Biochemist: The target is conjugal transfer protein TraD from Candidatus Binataceae.
Target sequence: MSNNANAIQNGNGNGHHSHEQGLRVHHLANLGGLIAIAGLDLEPPDFLLGALLSVAEEARKLRAEQRAQVASIGRKKLDERATGKRAWKSWQRARDLHALTLSTNQVRDIIEALGGHAPESPAHLVLALSQALTEAADEAN
Starting minibinder: DRYSSEVVFEVHDAADRIAEAGDRELLFRLLRVLIADEEIANATANLMIDIRDDYGYDSEDLKSAIRSSVEDPDYAESLVRKLD

The two are predicted to dock like this:
Amino acid sequence: MSNNANAIQNGNGNGHHSHEQGLRVHHLANLGGLIAIAGLDLEPPDFLLGALLSVAEEARKLRAEQRAQVASIGRKKLDERATGKRAWKSWQRARDLHALTLSTNQVRDIIEALGGHAPESPAHLVLALSQALTEAADEAN
Amino acid sequence: DRYSSEVVFEVHDAADRIAEAGDRELLFRLLRVLIADEEIANATANLMIDIRDDYGYDSEDLKSAIRSSVEDPDYAESLVRKLD
């Protein structure tokens, strides 16, 4: 768990990192949903972080059968909630997409497919993509 | 010059939301672009499986999108088999 964020943020030092941070909102919101499902979303941040650090240390000590037992508790809670299904999809998607990338031209093609206009300047592509994604979601409603 | 997996994630998440909303024409326009990209095609085929299973889209339409968009016929068929 803790190594996952470092791998994502240490991609390649590309000049696009600041623009990409805005695009992580849905992933981080889904992780925060797990905290809310656990009933910890009103805890002070120092306590919440300390509890998570303690859990991470214990998780490294768990045998496979103990890990499966813990996972079965979480699975039951996730299956009871619609937000749990989206959190499960989000987790699997992040795992499946790890280390994959898109070229500048691929982003342009995506913007055009969504009905947007892909600017010539690479500096504006992430904003144009974000706008196209937002407009596609609005029209789909 | 390349964009990180977080950008790929948001595009796939948008495809899922478009599929949930039922906008078939927009969905398939986007999927054809995504599946044509060999670097993400395998992940895009997995997204197509999820979309079929979650929202009831027709396997034959998804297979047709793969076959029409993936240039290498052998690779196209390998992706098509994921929908079997």

Structural biologist: Every structure and binding outcome here is a computer prediction, not a measurement.

Biochemist: The first mutant of the binder is Y3->F/E6->I/N46->D. Y3 lies against target L102 through T104, V107 and V126, E6 meets target R24, and N46 grazes target D96. What happens?

Structural biologist: Predicted binding is sharply reduced, so the starting design remains the incumbent. F3 keeps the tyrosine's contacts and adds target L125, while I6 and D46 find no lasting partner. Losing the acid beside R24 may be the cost.

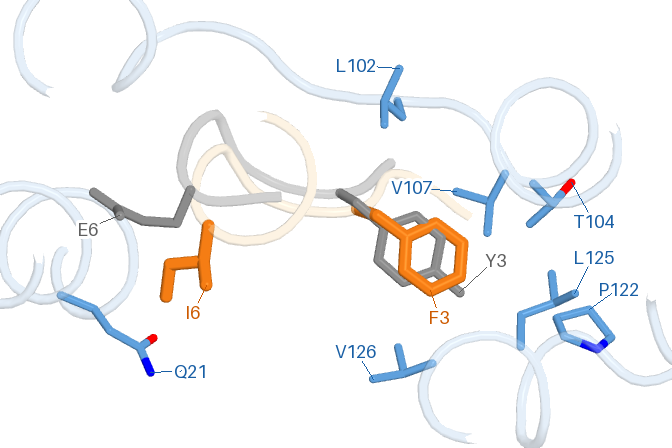
Y3->F/E6->I near target L102, V107 and V126, with old side chains gray, new ones orange and target residues blue. Only one of the repeated predictions is pictured each time, with dashes for its possible hydrogen bonds; some don't hold up in repeat predictions, and the text doesn't count them.

Biochemist: And V33->P/E39->D? V33, in helix 2, rests on target D109, I110 and A113, while loop residue E39 brushes target L100 and T101.

Structural biologist: That is expected to hurt. P33 retains only A113, and D39 stays peripheral. Proline lacks the backbone NH that a helix needs, so it may distort helix 2.

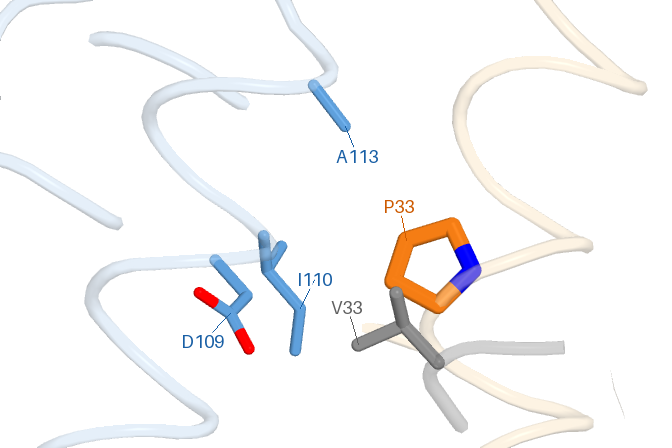
V33->P beside target D109, I110 and A113.

Biochemist: What about V7->I/A21->V in helix 1? V7 touches target E20 and L23, and A21 touches target A140.

Structural biologist: The pair is computed to be very unfavorable. V21 still meets A140, but I7 only skims target L23, L102 and L129. Extra bulk may seat the helix less well, though these modest changes hardly explain so large a drop.

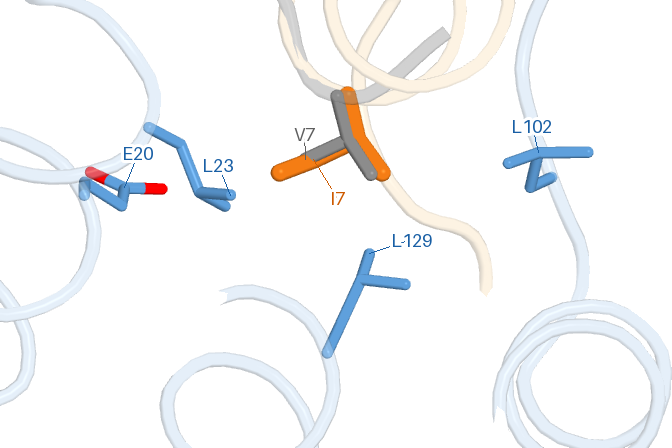
V7->I with target E20, L23, L102 and L129.

Biochemist: Next is D37->S/D50->E. Loop residue D37 hydrogen bonds to target Q106, and D50, in helix 3, has no regular partner.

Structural biologist: Predicted binding is improved, and this becomes the incumbent. S37 stays against Q106, here without the hydrogen bond. E50 forms a salt bridge with target R93, despite nearing target D96. Glutamate's longer reach plausibly explains the gain, although serine may contribute.

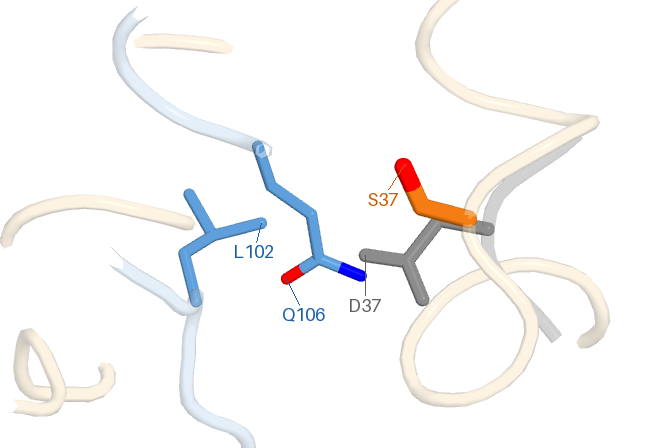
D37->S near target L102 and Q106.

Biochemist: How does A21->F/V33->H/Y55->W fare? A21 meets target A140, V33 covers target D109, I110 and A113, and Y55, in helix 3, hydrogen bonds to target K89.

Structural biologist: It is predicted to be severely damaging, with no reliable placement of the binder. Rings may crowd the sites of A21 and V33, and tryptophan lacks the hydroxyl that lysine can bond to.

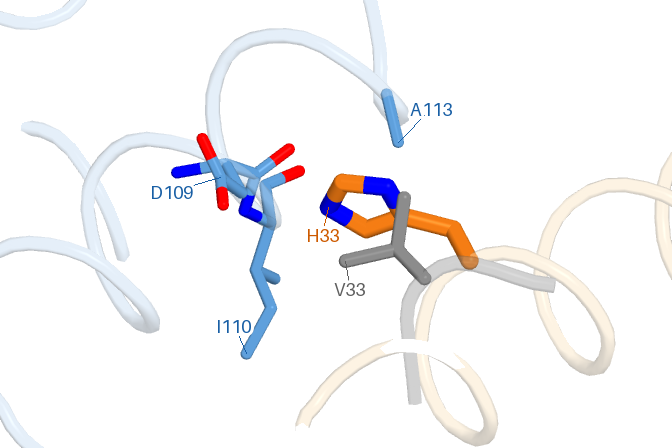
V33->H overlaid on the earlier pose, by target D109, I110 and A113.

Biochemist: Consider F9->Y/S37->F/Y55->L. F9, in helix 1, lies on target S90, R93 and A94, S37 on target Q106, and Y55 bonds to target K89.

Structural biologist: This is expected to hurt badly, and the complex is too uncertain to read contacts from. Leucine cannot make that bond, and the other positions grow larger, so any of them could be responsible.

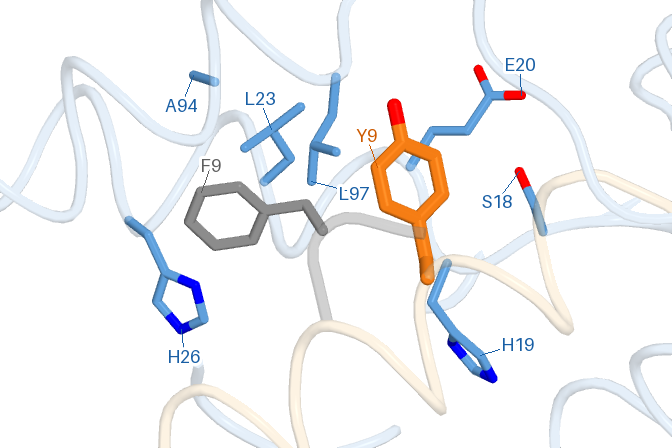
F9->Y overlaid on the earlier pose, near target L23, H26, A94 and L97.

Biochemist: And L34->F/E39->R? L34, in helix 2, contacts target I110, and in the incumbent E39 hydrogen bonds to target T101.

Structural biologist: Predicted binding is greatly reduced. F34 still reaches I110, but R39 loses the bond and merely grazes target L100. Binder V33 leaves target A113 and binder S37 leaves target Q106, suggesting that the ring or the charge reversal disturbs this stretch.

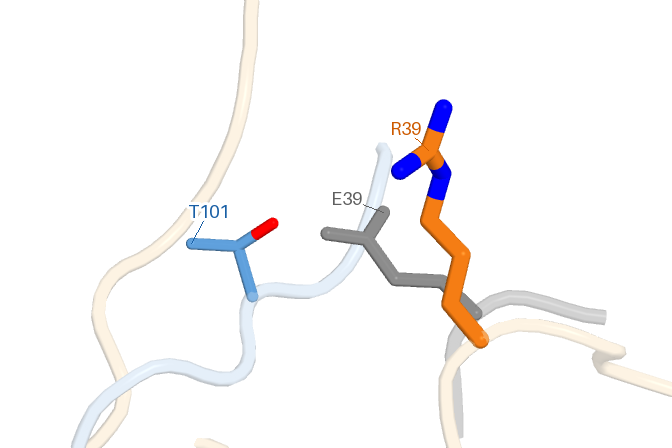
E39->R beside target T101.

Biochemist: What of L34->Y/Y55->D, changing the partners of target I110 and K89?

Structural biologist: It is computed to be strongly unfavorable, without a trustworthy binding arrangement. Tyrosine may be too large and polar for the hydrophobic surface around I110. Aspartate complements lysine in charge, but could be too short to reach it.

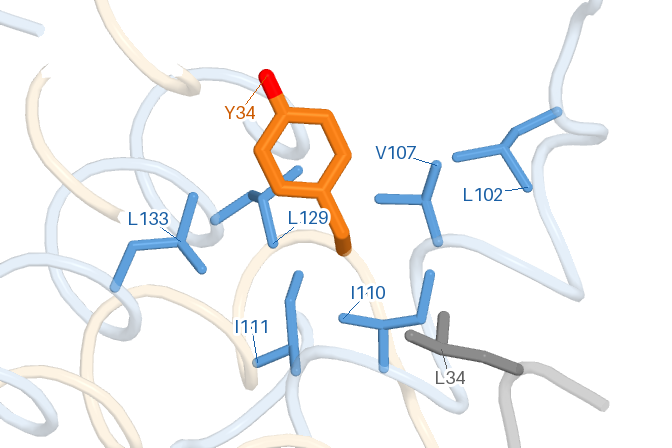
L34->Y overlaid on the earlier pose, among target L102, V107, I110 and L129.

Biochemist: Now R29->L/L30->G in helix 2. R29 lies against target A113 and hydrogen bonds to its backbone, and L30 touches target L114.

Structural biologist: These are predicted to be highly damaging, leaving the binder's position unresolved. Leucine's side chain cannot donate that bond, and glycine probably both leaves a cavity and loosens the helix.

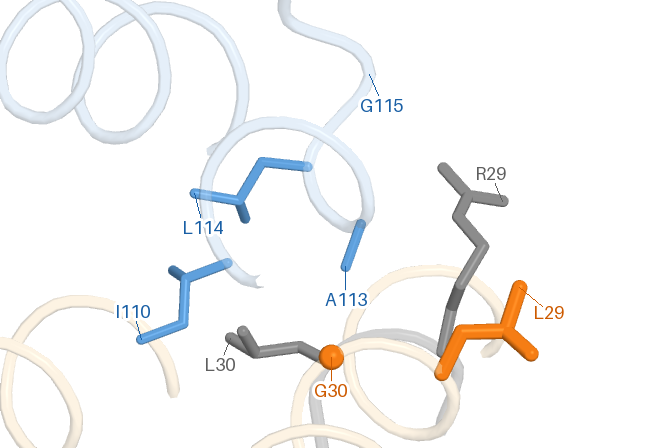
R29->L/L30->G overlaid on the earlier pose, by target A113 and L114.

Biochemist: How about V8->W/F9->H? V8, in helix 1, nestles against target L97, L100, T101 and L102, and F9 against target S90, R93 and A94.

Structural biologist: Predicted binding is drastically reduced, and no dependable complex emerges. Tryptophan likely overfills the valine's niche, while histidine makes its neighboring position more polar.

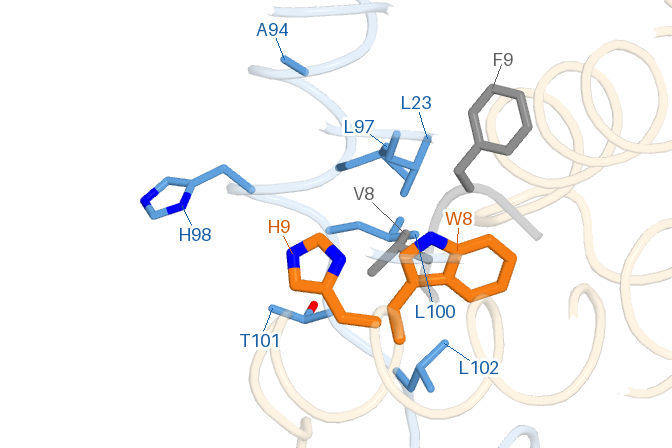
V8->W/F9->H near target A94, L97, L100 and L102.

Biochemist: Then S4->D/V8->G/A14->V? Loop residue S4 hydrogen bonds to target E20, V8 fills that same niche, and A14, in helix 1, just reaches target L133.

Structural biologist: The combination is expected to hurt considerably, and the docking is uncertain. Aspartate could repel E20, and glycine would empty the niche. With those alongside, little can be inferred about V14.

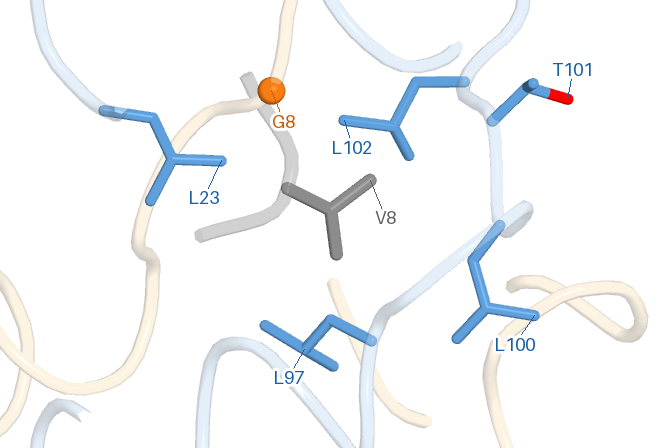
V8->G overlaid on the earlier pose, by target L97, L100, T101 and L102.

Biochemist: What about Y3->F/F9->V? Y3 pairs backbones with target L102 and leans on target V107 and V126, while F9 covers target S90, R93 and A94.

Structural biologist: This is predicted to be advantageous, and it takes over as incumbent. F3 preserves the pairing and touches target T104, V107, L125 and V126, a largely nonpolar patch. V9 meets target R93, A94 and L97. Binder D13 gains a hydrogen bond to target S90, perhaps because the smaller valine makes room. Y3->F also appears in the first mutant, so that loss more likely reflects E6->I or N46->D.

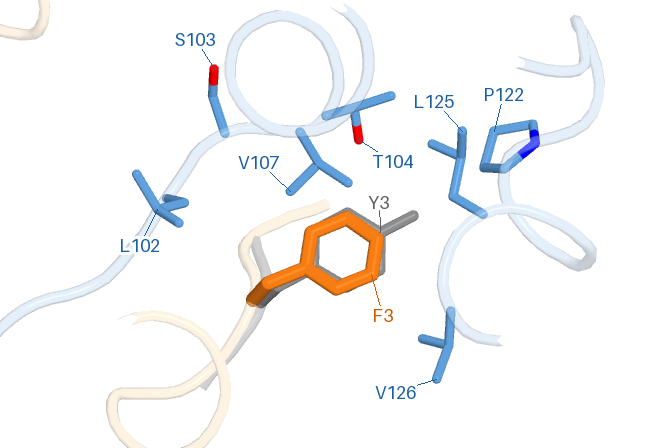
Y3->F among target L102, V107, L125 and V126.

Biochemist: Next, R17->E/I40->F/G56->A. R17, in helix 1, skims target R86 and A137. Among the loop residues, I40 rests on target L100 and L102, and G56 has no consistent contact.

Structural biologist: The result is computed to be unfavorable. E17 makes only glancing contacts, F40 keeps both leucines, and A56 adds nothing. Binder V11 loses target L129 and binder S37 loses target Q106, so the larger ring may be nudging its surroundings.

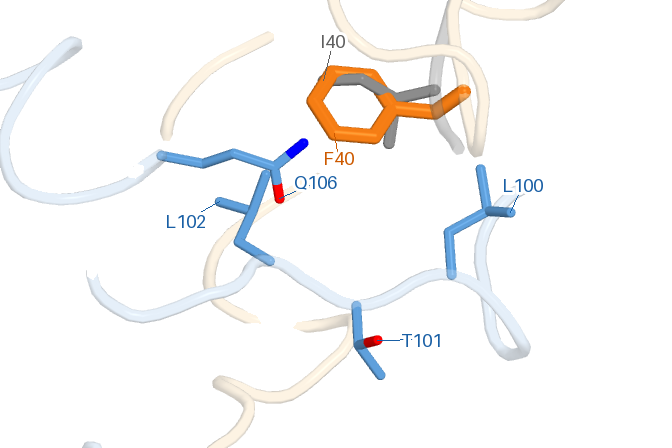
I40->F by target L100, L102 and Q106, with the old binder overlaid on the new pose.

Biochemist: And H12->F/A14->L/N42->Q? H12, in helix 1, touches target L97, A14 brushes target L133, and N42, in helix 3, has no persistent partner.

Structural biologist: These are expected to help, giving a new incumbent. L14 reaches target L114, L133, A136 and A137, F12 stays on L97, and Q42 remains unengaged. Binder R17 also gains a hydrogen bond to target N141. Filling a hydrophobic hollow with leucine is the likeliest reason, though it is not tested alone.

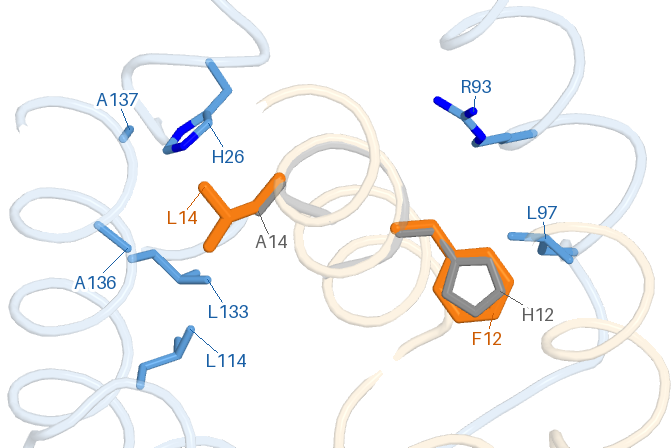
A14->L/H12->F near target L97, L114, L133 and A136, with the old binder overlaid on the new pose.

Biochemist: How does F3->Y/E50->N/Y55->K do? F3 contacts target L102, T104, V107 and V126, E50 pairs with target R93, and Y55 bonds to target K89.

Structural biologist: Predicted binding is reduced. Y3 loses T104 and V126, neutral N50 gives up the salt bridge, and K55 puts a positive charge beside K89. The charge changes probably suit this basic patch poorly.

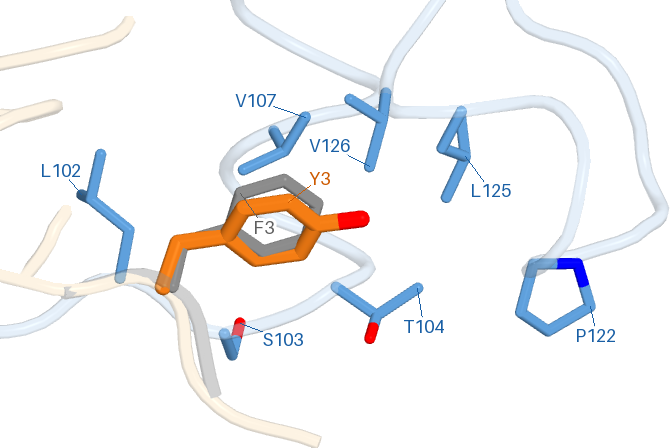
F3->Y among target L102, T104, V107 and V126.

Biochemist: What about V11->I/L47->K? V11, in helix 1, sits on target I110, and L47, in helix 3, grazes target R93.

Structural biologist: The mutations are computed to be highly unfavorable. I11 keeps its contact, but K47 brings a like charge near R93, and binder D16 and Y55 both lose their bonds to target K89. Repulsion could be unsettling that polar network.

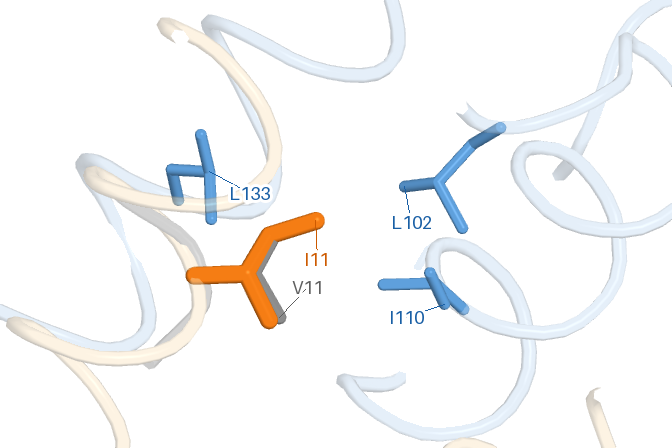
V11->I near target L102, I110 and L133.

Biochemist: And F3->T/E10->W/L47->W? F3 lies on target L102, T104, V107 and V126. E10, in helix 1, lightly touches target L133, as L47 does target R93.

Structural biologist: That is predicted to be very damaging, and the binder shifts. T3 keeps the backbone pairing and adds a hydrogen bond to L102's backbone, but loses the ring's nonpolar contacts. Neither tryptophan engages much, and binder S5 loses its backbone bond to target L100. Polar bonds apparently cannot make up for the missing ring, though the added bulk may also matter.

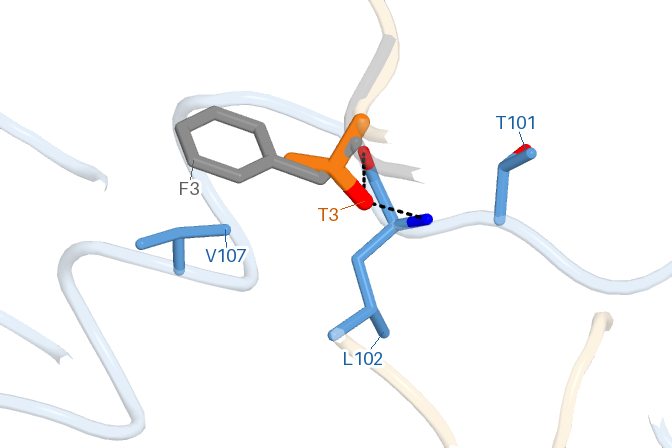
F3->T by target T101, L102 and V107, with the old binder overlaid on the new pose.

Biochemist: Which design comes out best?

Structural biologist: The one carrying Y3->F/F9->V/H12->F/A14->L/D37->S/N42->Q/D50->E. Its predicted binding is greatly improved over the start, with a confidently modelled interface.
Final sequence: DRFSSEVVVEVFDLADRIAEAGDRELLFRLLRVLIASEEIAQATANLMIEIRDDYGYDSEDLKSAIRSSVEDPDYAESLVRKLD

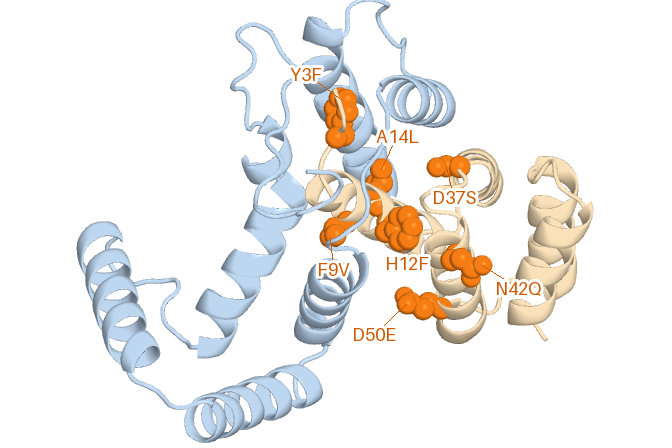
The final complex, with the target pale blue, the binder pale orange and side chains changed from the start as orange spheres.

Biochemist: So what does this target want from a binder?

Structural biologist: Mutations come in groups here, so individual preferences are inferences. The predictions favor backbone pairing of binder residues 3 and 5 with target L102 and L100, and an aromatic ring at 3. Along helix 1, they favor compact valines at 8, 9 and 11, phenylalanine at 12 against target L97, and leucine at 14 in the hollow by target L114 and L133. Aliphatic L30, V33, L34 and I40 on the binder cover target L114, I110 and L102, while binder R29 bonds to the backbone of target A113.

The target's basic R86, K89 and R93 are best met by acids at binder positions 13, 16, 20, 50 and 54, plus the hydroxyl of binder Y55. The predictions disfavor lysines facing that patch, glycine or proline at helical contacts, and large rings in place of the binder's residues 8, 21, 33, 34 and 40.